The target was a DUF2835 family protein from Gammaproteobacteria, possibly a single domain of it. Its site combined strands, a helix and connecting loops. The binder was a 122-residue nanobody, numbered sequentially rather than by an antibody scheme.

Target: MSNPGPAVSSIDVRLSIPAQEYLRLYQSGVANVSAVAVDGRRVQFPSRALRPFVTHQGVVGMFRLYLDEDNRLVNLVRV

Starting nanobody: QVQLQESGGGLVQPGGSLTLSCAASGYTSSITVMGWFRQAPGKENEGVAAISTSNGRTTYADSVKGRFTISRDNAKDTVYLRMNSLKPEDTAIYYCASFSLDRSTRTLTIYWGQGTQVTVSS

Structure prediction before any mutation:
Amino acid sequence: MSNPGPAVSSIDVRLSIPAQEYLRLYQSGVANVSAVAVDGRRVQFPSRALRPFVTHQGVVGMFRLYLDEDNRLVNLVRV
Amino acid sequence: QVQLQESGGGLVQPGGSLTLSCAASGYTSSITVMGWFRQAPGKENEGVAAISTSNGRTTYADSVKGRFTISRDNAKDTVYLRMNSLKPEDTAIYYCASFSLDRSTRTLTIYWGQGTQVTVSS
Repeated sequence: MSNPGPAVSSIDVRLSIPAQEYLRLYQSGVANVSAVAVDGRRVQFPSRALRPFVTHQGVVGMFRLYLDEDNRLVNLVRV
Repeated sequence: QVQLQESGGGLVQPGGSLTLSCAASGYTSSITVMGWFRQAPGKENEGVAAISTSNGRTTYADSVKGRFTISRDNAKDTVYLRMNSLKPEDTAIYYCASFSLDRSTRTLTIYWGQGTQVTVSS
């Protein structure tokens, strides 16, 4: 996921996934997260992209998704 | 889809109490967890409390344990956050969230409400 072609767009999404629910992602085999972005669009992205941001409180914050021309996730950062 | 509507926010003095409610509508049978999150000015979002719709298990942020209680009405798709011993640092916009799991697509879908303001001030 870290090295597709260059990003051509970005979208911001707010996430608040409690720590126990994030654990359920691993235990239940969840591969994707779907959420409504700041601009109102619903976006879906790989759940594994959130791993660097997991804390004892789960995954919480505002995140920027960088997408390539095929709408594949290039990078995800906390903003 | 799922729609969430929060209510119950307001102005309260330190040490006071307030109860928030969140009603879910739409495809609510898919919801596996409902919870509350808050956003104070200039601060990161903070998870506050969550409850499982299947077994009623609850989780709480350390900052609210012993003071806040999340509960769910089994007959309705409504969750409540009872907030006691309120402090100025509890001032925030409180958002209800729901988490729906679709096992066939292996996707967790998150829905948010519009938020309700809680202000703790003398």

Initially, the binder's CDR3 paired backbone to backbone with target A31, N32 and S34, while CDR1 and CDR2 met the helix at target Q20, E21 and R24. Structures and binding effects alike were computed and remain untested by experiment. Every mutation was made in the binder, on the best design so far, called the parent.

## Trial 1

Binding was evaluated for T to P at position 107, L to F at 108 and I to F at 110, which together greatly hurt predicted binding. No reliable complex emerged. In the parent, binder L108 and I110 hydrogen-bonded through their backbones to the target strand. Proline may have distorted that pairing, though the added bulk could also have contributed. The parent was kept.

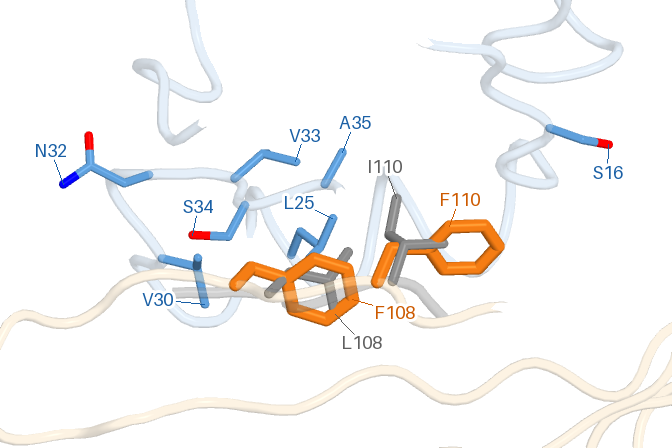
L to F at 108 and I to F at 110 near target L25, V30 and S34, with old side chains gray, new ones orange and target residues blue. These views use one predicted model apiece and draw its polar contacts as dashes; the description keeps to bonds found in a majority of the models.

## Trial 2

With R to T at position 57 and L to I at 101, the binder was predicted to bind about as before. Position 57 lost a faint contact with target Q20, while 101 still grazed target S28 and V30. Both were peripheral, which may explain the tolerance. Neither mutation was retained.

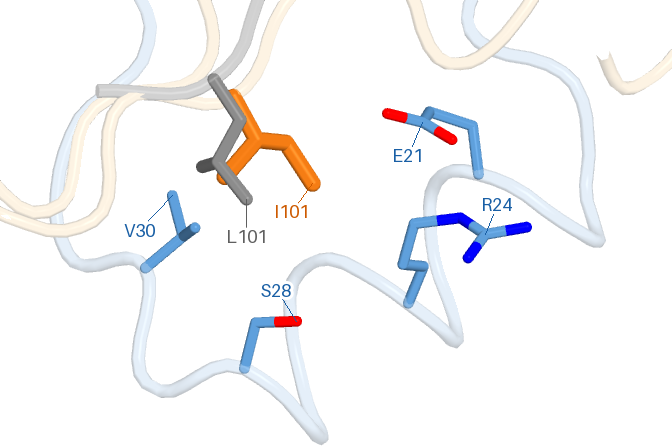
L to I at 101, with target R24, S28 and V30.

## Trial 3

Given R to D at position 106 and L to P at 108, predicted binding dropped sharply, and the variant could not be placed reliably. Binder R106 had hydrogen-bonded to the backbone of target G29, and L108 had paired with target N32 and S34. Proline lacks the amide hydrogen for such pairing, and aspartate cannot donate arginine's side-chain hydrogen bonds. Either could have mattered, and both were discarded.

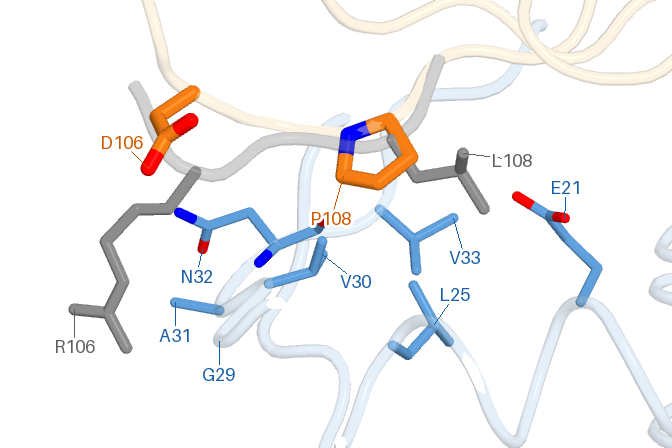
R to D at 106 and L to P at 108, overlaid on the parent's pose near target L25, G29 and N32.

## Trial 4

Tried T to I at position 59 and F to P at 99; binding fell steeply, per model. The binder's position became uncertain. Binder T59 had touched target Q20, and F99 had covered target S16, I17, P18 and E21. Proline may have disturbed the backbone at the base of CDR3. The parent stayed.

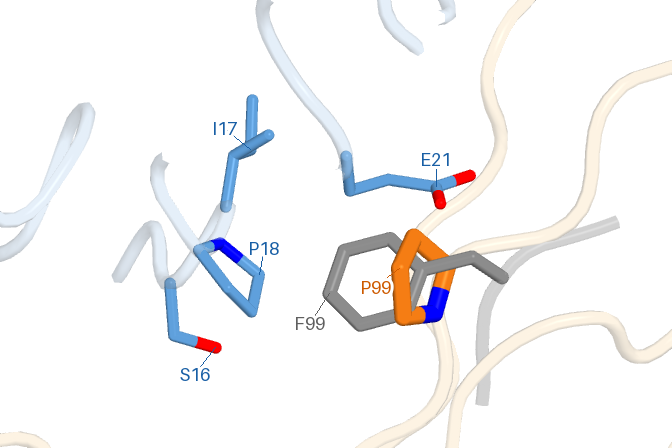
F to P at 99, with target S16, I17, P18 and E21.

## Trial 5

With F to W at position 99, T to I at 105 and L to Y at 108, the binder likely ranked below the parent and was set aside. No dependable arrangement was found. Binder T105 had only brushed target N32, whereas F99 lay against target I17 and P18, and L108 against target E21 and L25. Enlarging both together may have crowded the interface.

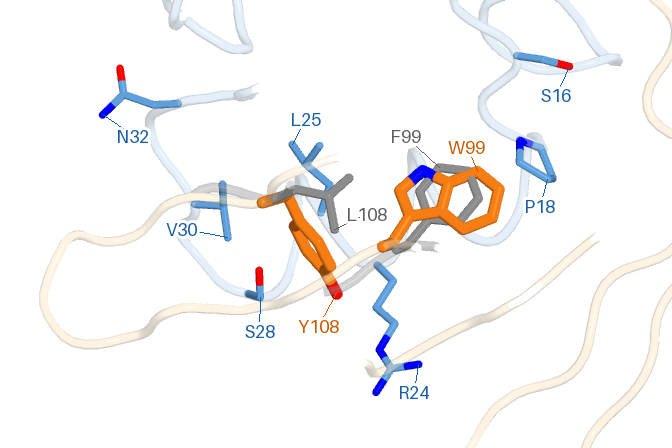
F to W at 99 and L to Y at 108, near target P18, L25 and V30.

## Trial 6

Binding was evaluated for S to R at position 52 and I to F at 110, which helped predicted binding. Serine had made no lasting contact. Arginine formed a salt bridge with target E21 and rested against target R24, despite their like charges. Binder F110 kept the backbone bond to target S34, but traded contacts with target I17, V33 and R42 for L15. Binder W112 gained a hydrogen bond to the target V36 backbone, while A50 and F99 lost some contact.

The salt bridge was a plausible source of the gain, though neither mutation was tested alone. This became the parent.

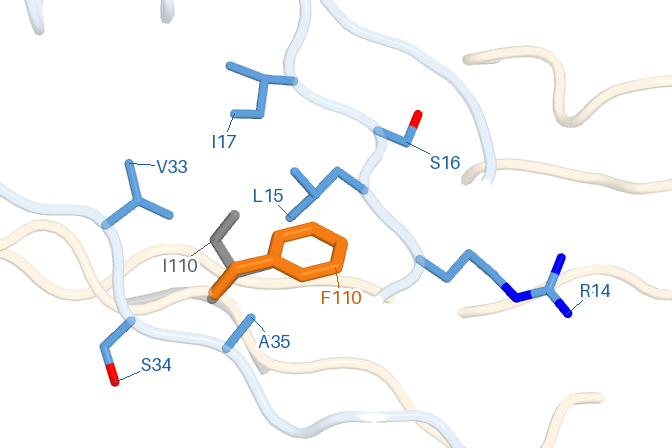
I to F at 110, with target L15, I17, S34 and A35.

## Trial 7

Once R to K at position 52 and R to F at 106 were introduced, the binder was predicted to bind far more loosely, with no trustworthy placement. Lysine kept the charge but might not have matched arginine's reach toward target E21. Phenylalanine could not supply a side-chain hydrogen bond to target G29. Neither was kept.

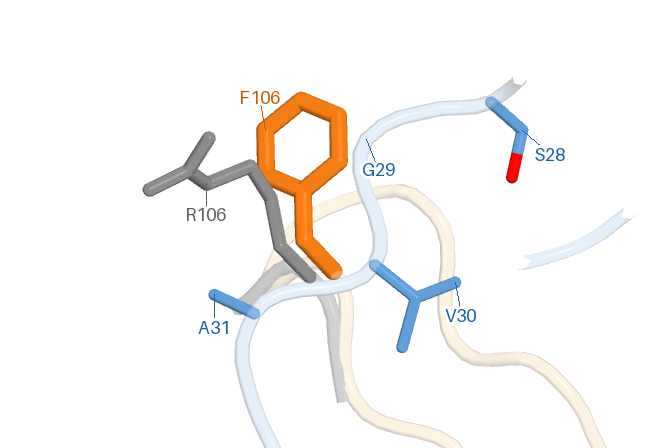
R to F at 106, beside target G29, V30 and A31.

## Trial 8

Given V to I at position 33 and R to P at 52, predicted binding dropped. Binder I33 touched target E21 as valine had, but P52 gave up the salt bridge and the contact with target R24. Binder W112 also lost its bond to target V36. The loss at 52 seemed the likelier cause, and the parent stood.

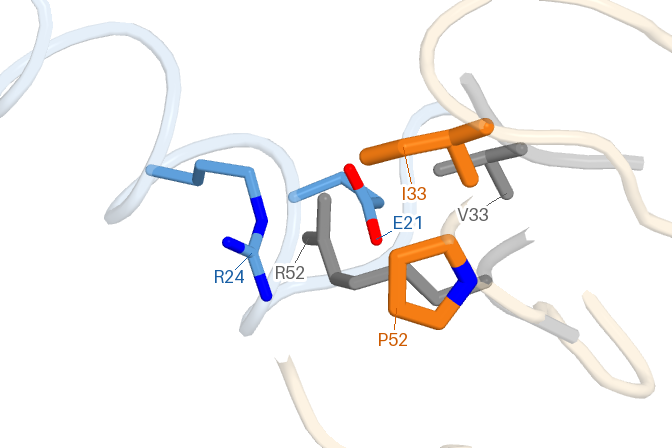
V to I at 33 and R to P at 52, with target E21 and R24.

## Trial 9

Tried A to L at position 50, F to N at 99 and F to Y at 110; binding fell heavily, per model. No clear complex formed in the prediction. Binder A50 had skimmed target P18, F99 had met target I17 and P18, and F110 target L15 and A35. Polar groups may have suited these nonpolar surfaces poorly, or leucine may have lacked room. All were discarded.

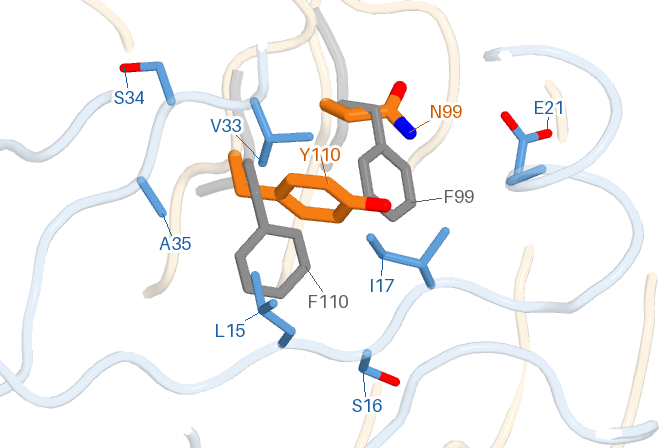
F to N at 99 and F to Y at 110, near target L15, I17 and A35.

## Trial 10

With R to I at position 52 and F to I at 110, the binder likely ranked far below the parent. Binder I52 touched target Q20 instead of bridging to E21. Binder I110 regained target I17, V33 and R42 but left L15 and A35. A new hydrogen bond from binder T32 to target E21 apparently did not compensate. The parent was retained.

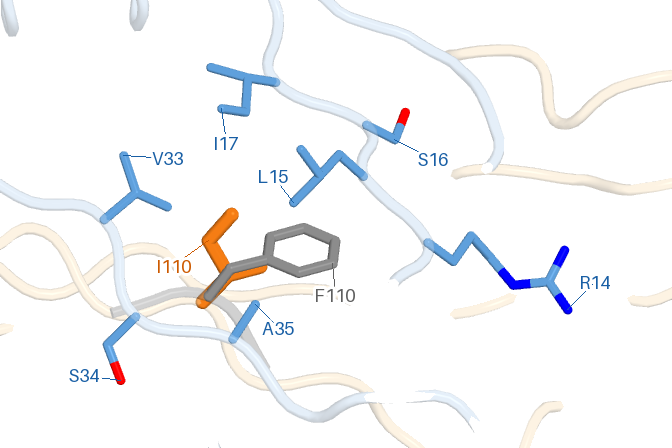
F to I at 110, with target L15, I17, V33 and A35.

## Trial 11

Binding was evaluated for F to I at position 99 and L to H at 108, which badly hurt predicted binding. The variant's placement was unresolved. Binder F99 had contacted target I17 and P18, and L108 target L25. Polar histidine may have been a poor partner for that leucine, though the branched isoleucine could also have interfered. Neither was carried forward.

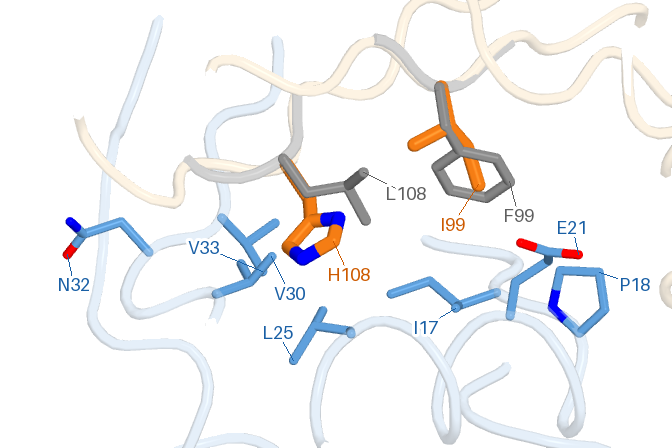
F to I at 99 and L to H at 108, overlaid on the parent's pose near target I17, P18 and L25.

## Trial 12

After R to A at position 52 and R to K at 57, the binder was expected to bind more loosely. Binder K57 still touched target Q20 and no longer put a positive charge near target R24. Alanine, however, made no lasting contact, again suggesting that the E21 salt bridge mattered. The parent remained.

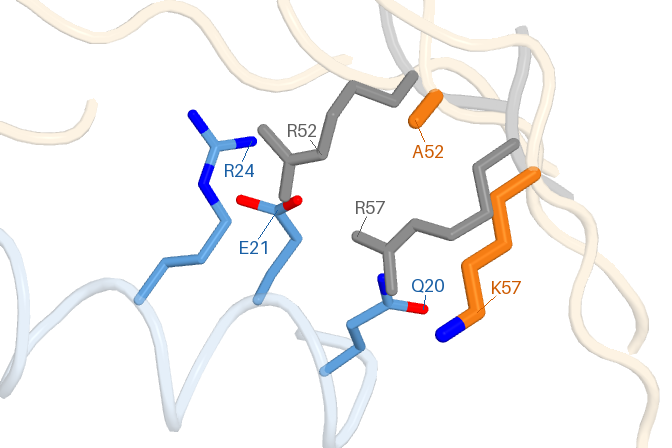
R to A at 52 and R to K at 57, with target Q20, E21 and R24.

## Trial 13

Given R to L at position 52 and R to S at 57, predicted binding declined. Both new residues met target Q20, serine through a hydrogen bond. Those contacts and the relief of like charges near target R24 apparently did not repay the lost salt bridge. Both were dropped.

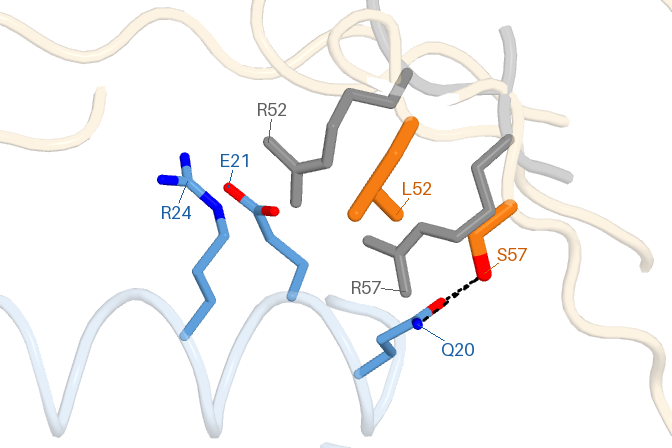
R to L at 52 and R to S at 57, with target Q20, E21 and R24.

## Trial 14

Tried T to I at position 59 and L to F at 108; binding rose, per model. Position 59 moved from target Q20 to P18, a natural partner for isoleucine. Binder F108 kept its backbone pairing and target L25, adding I17 and V30. Binder F99 and F110 picked up target S16, while F110 left A35.

Broader nonpolar contact probably helped. Both mutations had appeared in earlier losses, showing how much accompanying changes could matter. This became the parent.

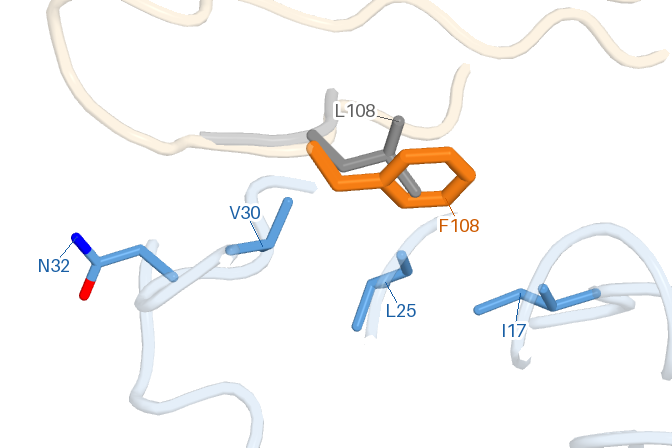
L to F at 108, with target I17, L25, V30 and N32.

## Trial 15

With R to F at position 57, F to A at 99 and F to L at 108, the binder likely ranked far above the parent. Binder F57 lay against target Q20, where arginine had by then lost steady contact. Binder A99 only grazed target I17, giving up S16 and P18. Binder L108 kept its backbone bonds and touched target Y22, L25 and V30.

Around them, binder A50 regained target P18, F110 shifted from target S16 to I17, and N45 reached target G61. Smaller side chains may have let the surfaces settle together, but no mutation could be credited alone. All three were carried forward.

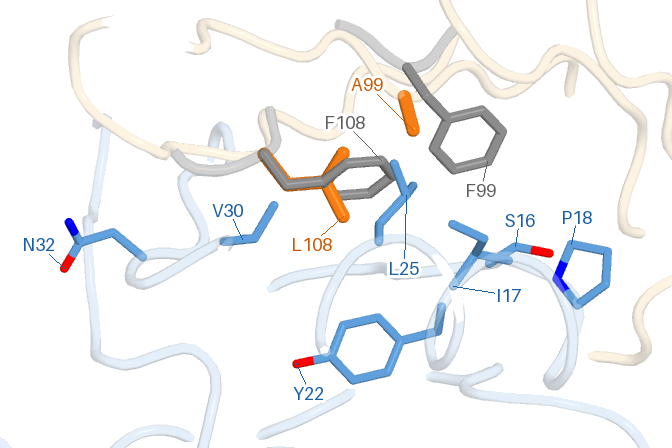
F to A at 99 and F to L at 108, near target I17, P18, Y22 and L25.

## Trial 16

Once A to F at position 50, R to V at 52 and T to K at 107 were made, predicted binding was far weaker and no convincing complex remained. Phenylalanine may have overfilled the space beside target P18, and valine could not form the E21 salt bridge. The effect of lysine, replacing a contact with target N32, was unclear. The parent was kept.

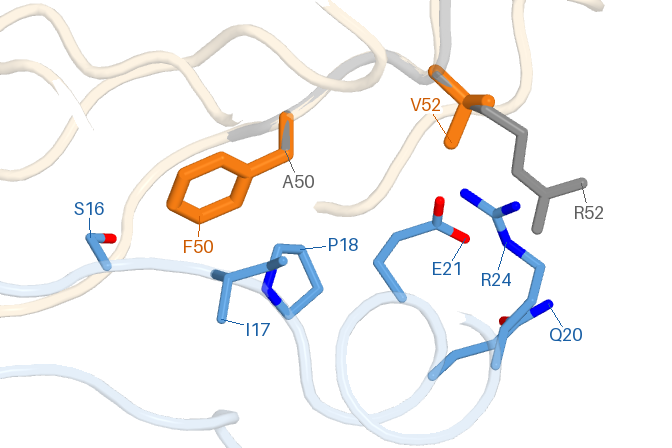
A to F at 50 and R to V at 52, overlaid on the parent's pose near target P18, E21 and R24.

## What the predictions favored

The best design came from trial 15, with a confidently modeled interface and far better predicted binding than the start. It carried R52, F57, I59, A99 and F110, with position 108 back at leucine.

Final nanobody: QVQLQESGGGLVQPGGSLTLSCAASGYTSSITVMGWFRQAPGKENEGVAAIRTSNGFTIYADSVKGRFTISRDNAKDTVYLRMNSLKPEDTAIYYCASASLDRSTRTLTFYWGQGTQVTVSS

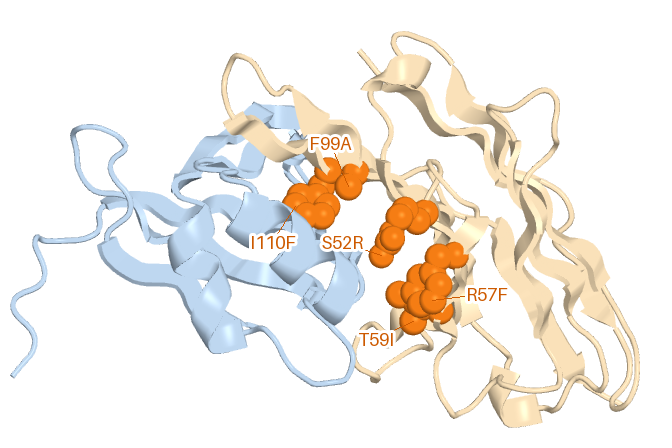
The final complex, with the target pale blue, the binder pale orange and side chains differing from the start as orange spheres.

The predictions favored CDR3 backbone pairing with target A31, N32 and S34 through binder positions 106, 108 and 110. They favored nonpolar side chains alongside it: leucine or phenylalanine at 108 against target L25 and V30, and phenylalanine at 110 against target L15 and I17. At the helix, they favored arginine at 52 for target E21 and phenylalanine at 57 for target Q20. Isoleucine at 59 and alanine at 50 met target P18, and alanine sufficed at 99. In the framework, binder E44 kept a salt bridge with target R78, and F37 and W112 lay against target R14.

The predictions argued against proline at 99, 107 or 108, polar groups at 108 or 110, bulk at 50, and replacing R52 or R106. Every trial combined mutations, so these preferences remained inferences.